Nanobody design against a tail assembly chaperone-like protein

The target is a tail assembly chaperone E/41/14-like protein from Hyphomicrobiales, or possibly one domain of it. The site is mostly helical, mixing acidic and hydrophobic residues, and takes in an adjoining loop.

Target sequence: MLWKTQAHPLKHPITIGDKTYAAVMLREPDADALEAIDDLGMKEGERARIGQLKGLLCALADVPGEVIGKLHRDDFIALQEIAIPLLHPSEGSGAV

Starting nanobody: QVQLQESGGGLVQPGGSLRLSCAASGLIKYILKIGWFRQAPGKEREFVAMISRKRGITDYADSVKGRFTISRDNGKNTVYLQMDSLKPEDTAVYYCAAKQRLFADYRKPSAYDSWGQGTQVTVSS

The two are predicted to dock like this:
Amino acid sequence: MLWKTQAHPLKHPITIGDKTYAAVMLREPDADALEAIDDLGMKEGERARIGQLKGLLCALADVPGEVIGKLHRDDFIALQEIAIPLLHPSEGSGAV
Amino acid sequence: QVQLQESGGGLVQPGGSLRLSCAASGLIKYILKIGWFRQAPGKEREFVAMISRKRGITDYADSVKGRFTISRDNGKNTVYLQMDSLKPEDTAVYYCAAKQRLFADYRKPSAYDSWGQGTQVTVSS
């Protein structure tokens, strides 16, 4: 299977220097990304802190962490919703 | 399936040193952390130290900070626990364990999916 990615067009593009980021692509984590995500210290049954959610997006995204840090709230929330399935493949994966 | 094998245990006098090794084999690519735990007779397993497999982030139980050092080799398949200034209270069976699940608390034995057989460390005068 090809690695799954999802692009999210930003409602509020981010400009850093001469470069404008109009979308963020999230990808399925490799082993290194999984380790980085685990090191964030998130625990099942506890609300994730905003810094942990930022780190999660940084581990999955194709853009510098500086872009993630500057996201408008609406774009941050949208990317968070995209990220969850990439960590936990949908239940019933054999039921299509 | 990850297999873990500890070695390096033995008998040592108080103030002495030992180095434990934990060799990992099998599906090691997805190990997130390696932990060392110990269990004295009649007690529950307690956390000793942890290292993240590739990033090298470490943490220690308060009782061993400054005396024990966890490390890994360049091949990343072997983790070491250097134990210095050993005390009789350090006497236990030492286990290495591999954590493959996200988000479980690495200080708890329940976070670890694979365990070695253990190696005895005895500190006595």

All structures and outcomes here are computed, not measured. Residues are numbered sequentially along each chain, without an antibody scheme. Each candidate mutates the running best binder, initially the starting nanobody.

Binder Lys54, in CDR2, forms a salt bridge with target Asp32, while Leu102, in CDR3, rests against target Leu34, Ile37 and Asp38. What does K54S+L102I do?

Result: Predicted affinity rises, and this becomes the running best. Ser54 trades the salt bridge for an extra hydrogen bond to target Glu35, and Ile102 keeps leucine's partners. Binder Arg53 also settles against target Ala31 and Glu35, so CDR2 may fit better, though neither mutation is tested alone.

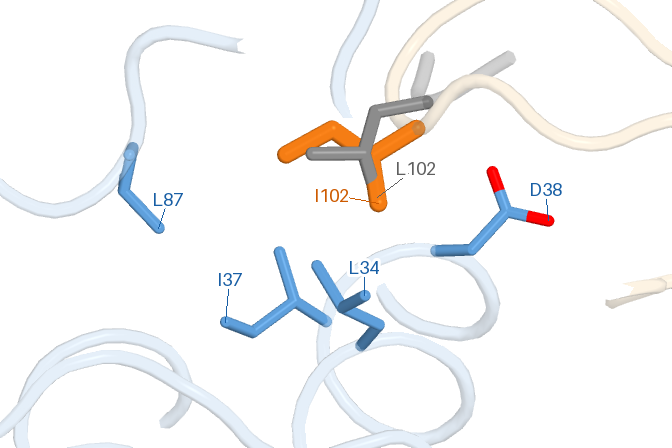
L102I beside target Leu34, Ile37, Asp38 and Leu87, with the old side chain gray, the new one orange and target residues blue. Throughout, dashed lines are the polar contacts of just the one model drawn; only those that persist from model to model count as bonds in the text.

Next to Ile102 and its three partners, binder Phe103 touches target Ile37 and Met42. How does I102T+F103Y fare?

Result: Predicted affinity falls. Tyr103 reaches target His88 and the Glu44 backbone, but Thr102 loses target Ile37. Added hydroxyls probably suit this hydrophobic patch poorly.

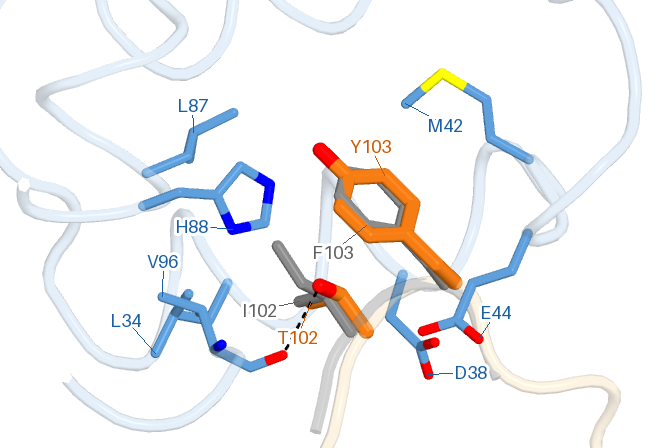
I102T+F103Y with target Leu34, Asp38, Met42, Glu44 and His88.

Binder Arg55 pairs with target Asp39, and Ala104 has no steady contact. What follows from R55S+A104L?

Result: The candidate becomes the running best as predicted affinity rises. Ser55 and binder Ser52 both hydrogen-bond to target Asp39. Leu104 only grazes target Met42 and Glu44, but binder Phe103 exchanges a backbone hydrogen bond to target Asp38 for one to Glu44. Either rearrangement could explain the gain.

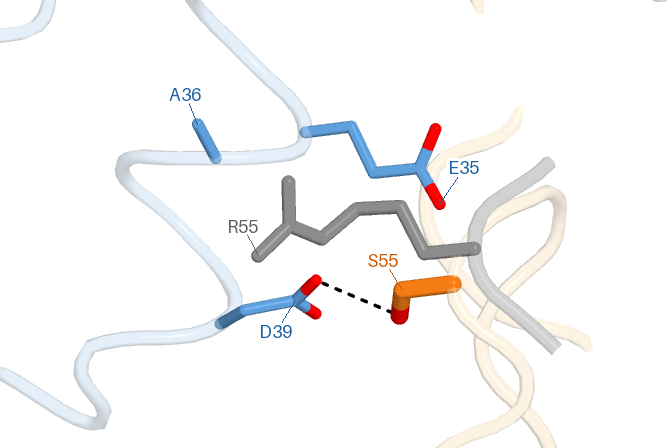
R55S near target Glu35, Ala36 and Asp39.

Binder Ile57 lies against target Asp39, Phe103 against target Ile37, Met42 and Leu87, and Leu104 at the edge of the target loop. What about I57Y+F103I+L104V?

Result: Predicted affinity falls sharply, and no reliable complex emerges. Losing the aromatic ring is a plausible cause, as is crowding by Tyr57.

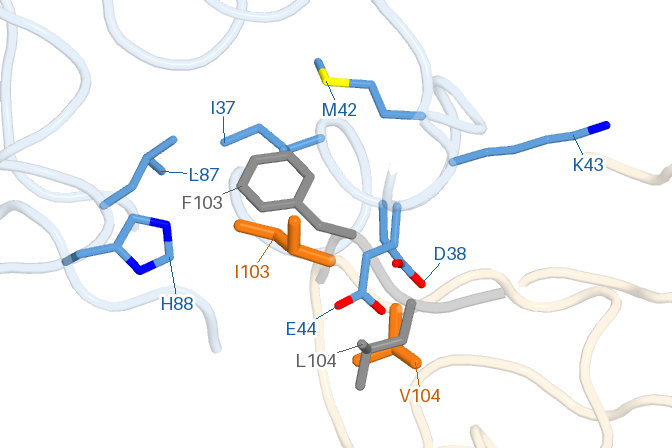
F103I+L104V among target Ile37, Met42, Glu44 and Leu87.

Binder Ser54 hydrogen-bonds to target Glu35, and Asp105 makes a salt bridge with target Lys43. Where does S54K+D105T lead?

Result: There is a fall in predicted affinity. Lys54 regains target Asp32, but Thr105 scarcely reaches Lys43. The restored charge pair apparently fails to offset the lost salt bridge and serine hydrogen bond.

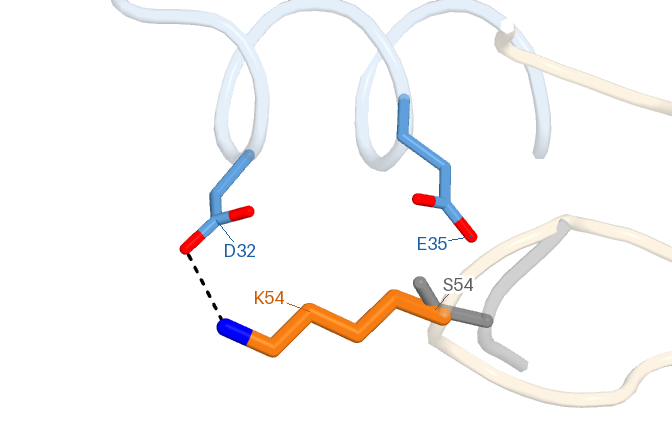
S54K beside target Asp32 and Glu35.

Together, binder Ile102 and Phe103 cover target Leu34, Ile37, Met42 and Leu87. What is the effect of I102H+F103H?

Result: Predicted affinity falls steeply, leaving the binder's placement uncertain. Histidine offers a ring but is probably too polar for this surface.

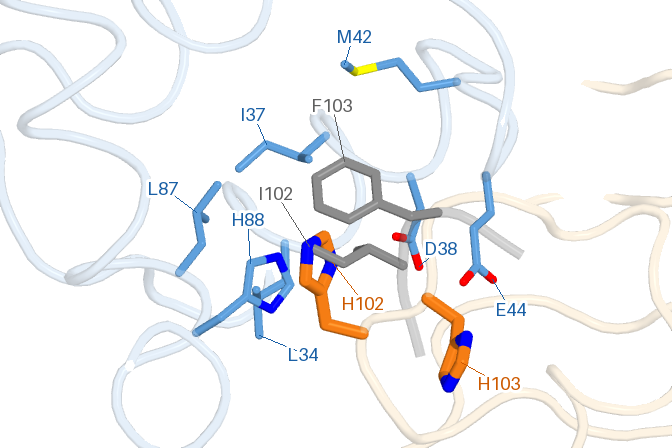
I102H+F103H with target Leu34, Ile37, Met42 and Leu87.

Binder Tyr30, in CDR1, touches target Ala31, and Phe103 sits on the hydrophobic patch. How does Y30A+F103V compare?

Result: A large fall in predicted affinity comes with no dependable model of the complex. Both side chains shrink, and valine is likely too short to span target Ile37, Met42 and Leu87.

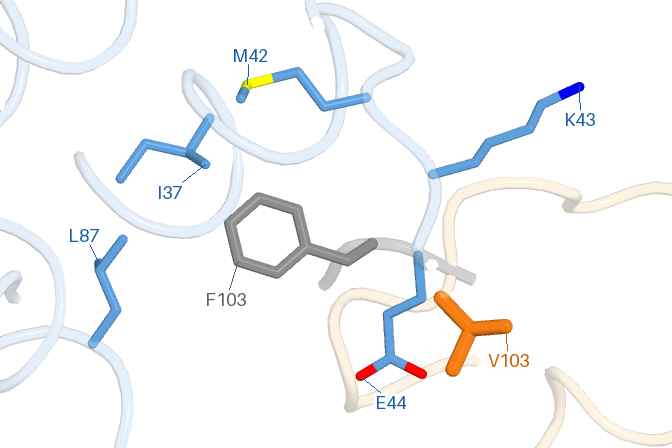
F103V, laid onto the earlier design's pose, near target Ile37, Met42 and Leu87.

Binder Lys33 forms salt bridges with target Asp38 and Asp39, whereas Arg101 merely brushes target Asp38 and Val96. What happens with K33Y+R101I?

Result: Predicted affinity falls greatly, and the binder finds no clear position. Removing two positive charges from beside an acidic helix is the likely reason.

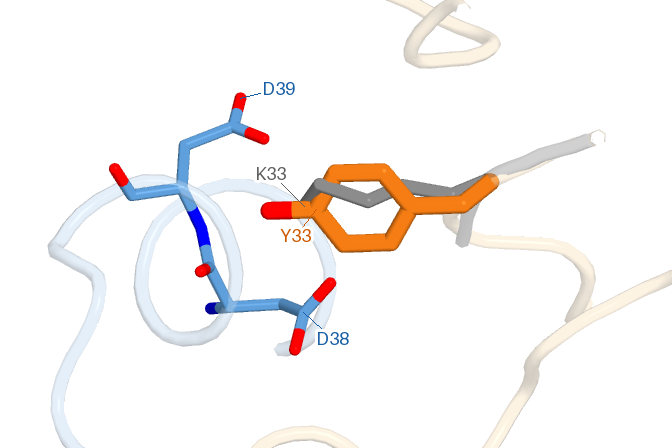
K33Y, laid onto the earlier design's pose, with target Asp38 and Asp39.

Binder Ser52 and Ile57 both contact target Asp39, and Asp105 pairs with target Lys43. What does S52N+I57T+D105G bring?

Result: Predicted affinity falls far below the running best, without a trustworthy structure. Glycine cannot make the salt bridge, and the CDR2 mutations may disturb the fit around Asp39.

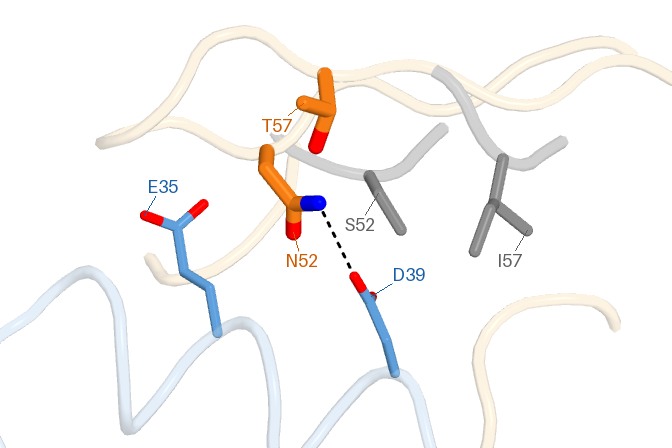
S52N+I57T beside target Glu35 and Asp39.

Binder Tyr30 touches target Ala31, while Ile28 and Ala111 have no steady target partners. How does I28T+Y30I+A111G turn out?

Result: Predicted affinity rises, and all three mutations join the running best. Ile30 still touches Ala31, and the other two remain out of contact. Binder Arg53 regains target Ala31, while Ile102 loses target Leu34. These shifts do not clearly explain the gain.

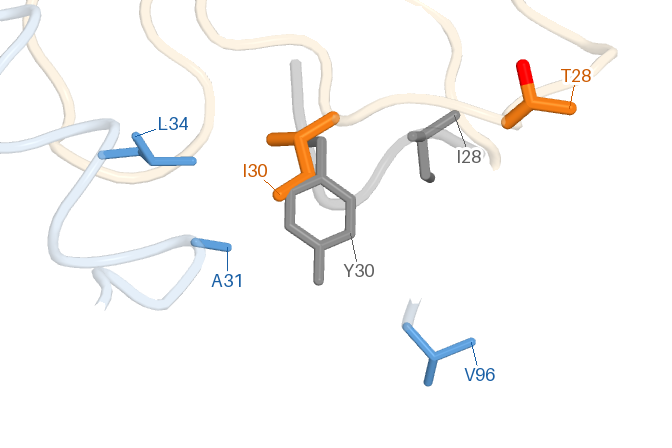
I28T+Y30I with target Ala31, Leu34 and Val96.

Binder Arg53 now forms salt bridges with target Asp32 and Glu35, Ser55 hydrogen-bonds to target Glu35 and Asp39, and Ile57 leans on that same aspartate. What comes of R53Y+S55N+I57L?

Result: Predicted affinity falls heavily. Asn55 and Leu57 preserve their predecessors' contacts, but Tyr53 keeps only a backbone hydrogen bond, and binder Ser54 loses one bond to Glu35. This points to the missing arginine as the likeliest cause.

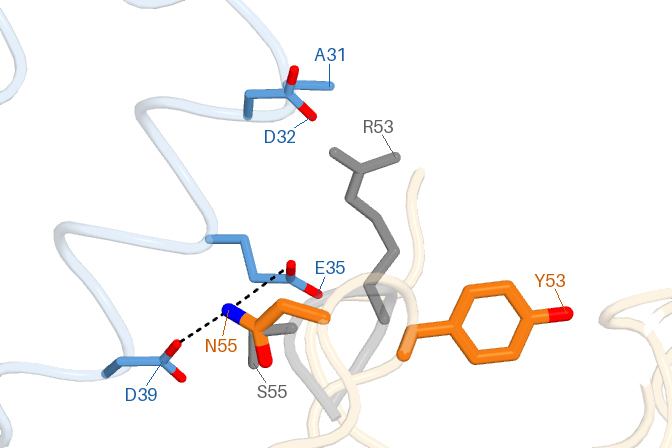
R53Y+S55N near target Ala31, Asp32, Glu35 and Asp39.

Binder Leu32 nestles against target Leu34, Glu35 and Asp38, and Ile102 against target Ile37, Asp38 and Leu87. What does L32Y+I102S change?

Result: The fall in predicted affinity is large, with no convincing bound arrangement. Tyrosine may be too bulky against the helix, and serine offers little hydrophobic surface.

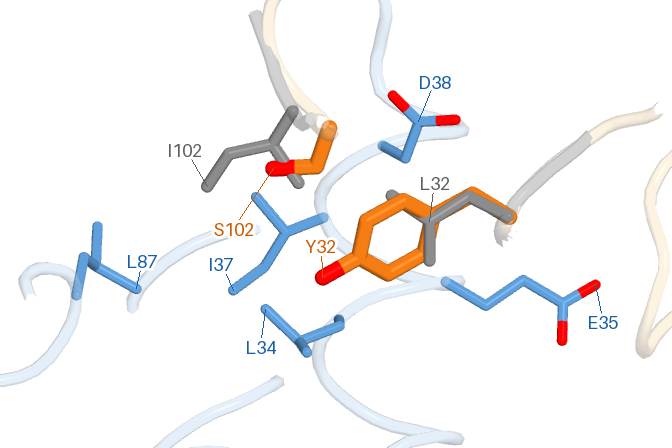
L32Y+I102S, laid onto the earlier design's pose, with target Leu34, Ile37, Asp38 and Leu87.

Binder Ser55 bonds to target Glu35 and Asp39, and Asp105 to target Lys43. How does S55K+D105K perform?

Result: Predicted affinity falls sharply. Lys55 keeps only the backbone bond to Glu35, and binder Ser52 also loses Asp39. Lys105 lies against target Lys43, probably turning attraction into repulsion.

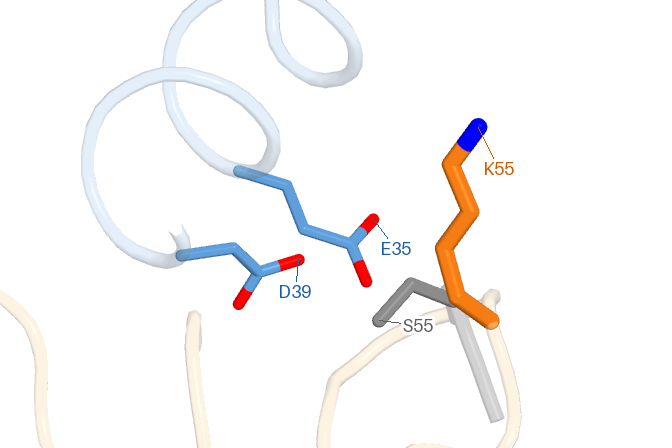
S55K beside target Glu35 and Asp39.

Binder Ser52 bonds to target Asp39, Lys99 pairs with target Asp38, and Ile102 meets the hydrophobic patch. What follows S52R+K99Y+I102L?

Result: Predicted affinity falls a long way, and the complex cannot be modelled reliably. Leucine is tolerated at 102 in the starting design, so suspicion rests on the lost Lys99 salt bridge or the bulk of Arg52.

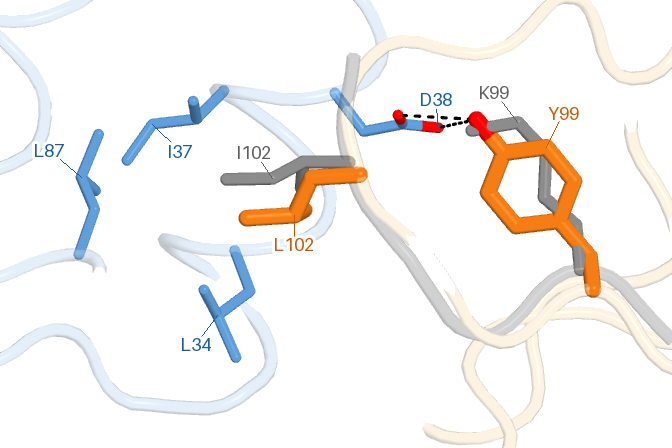
K99Y+I102L with target Leu34, Ile37, Asp38 and Leu87.

Binder Leu32 touches target Leu34, Glu35 and Asp38, while Ser52 and Asp105 engage target Asp39 and Lys43, respectively. What about L32D+S52M+D105N?

Result: A steep fall in predicted affinity leaves no settled binding geometry. The new aspartate would face acidic neighbors, methionine lacks serine's hydroxyl, and asparagine has no charge, so any of them could contribute.

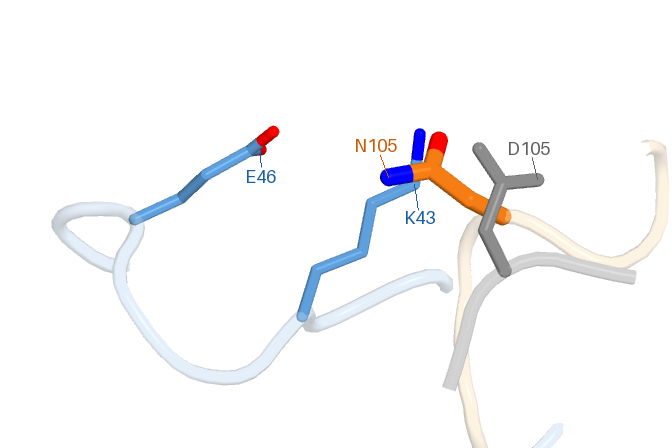
D105N, laid onto the earlier design's pose, near target Lys43 and Glu46.

Binder Ser54 and Ser55 hydrogen-bond to the target's acidic helix, and Ile102 touches target Ile37, Asp38 and Leu87. What happens when S54K+S55R+I102L restores their starting identities?

Result: Predicted affinity holds about level, and the running best stays. Lys54 and Arg55 form salt bridges with target Asp32 and Asp39, respectively, and Leu102 touches target Leu34 in place of Leu87. In this background, the two sets of contacts seem roughly equivalent.

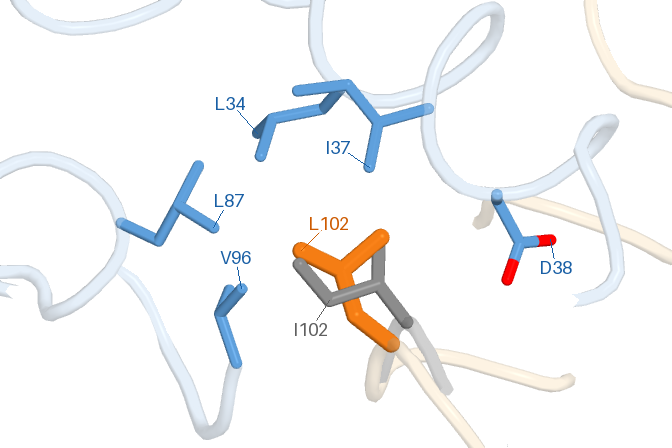
I102L among target Leu34, Ile37, Asp38 and Leu87.

The best design overall carries I28T+Y30I+K54S+R55S+L102I+A104L+A111G. Its predicted affinity is far above that of the starting nanobody, and its interface is modelled with confidence.

Final nanobody: QVQLQESGGGLVQPGGSLRLSCAASGLTKIILKIGWFRQAPGKEREFVAMISRSSGITDYADSVKGRFTISRDNGKNTVYLQMDSLKPEDTAVYYCAAKQRIFLDYRKPSGYDSWGQGTQVTVSS

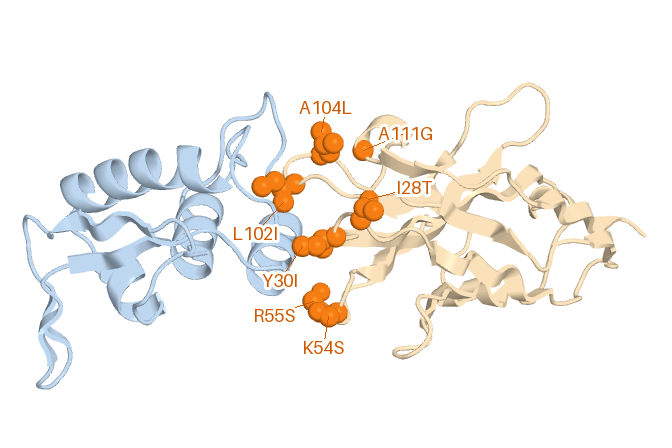
The final complex, with the target pale blue, the binder pale orange and side chains that differ from the start as orange spheres.

The predictions favor a binder that matches the target's charges locally. Binder Lys33, Arg53 and Lys99 supply positive charge to target Asp32, Glu35, Asp38 and Asp39, while binder Asp105 supplies negative charge to target Lys43. Serines at binder positions 52, 54 and 55 add hydrogen bonds, although Lys54 and Arg55 do about as well when accompanied by Leu102.

They also favor aliphatic side chains along the helix, namely binder Leu32, Ile57 and isoleucine or leucine at 102, with Phe103 spanning target Ile37, Met42 and Leu87. Because the mutations come in groups, individual warnings are inferences. The predictions argue against polar residues at 102, small or polar replacements for Phe103, tyrosine or aspartate at 32, larger residues at 52, and removing the charge at 33, 53, 99 or 105.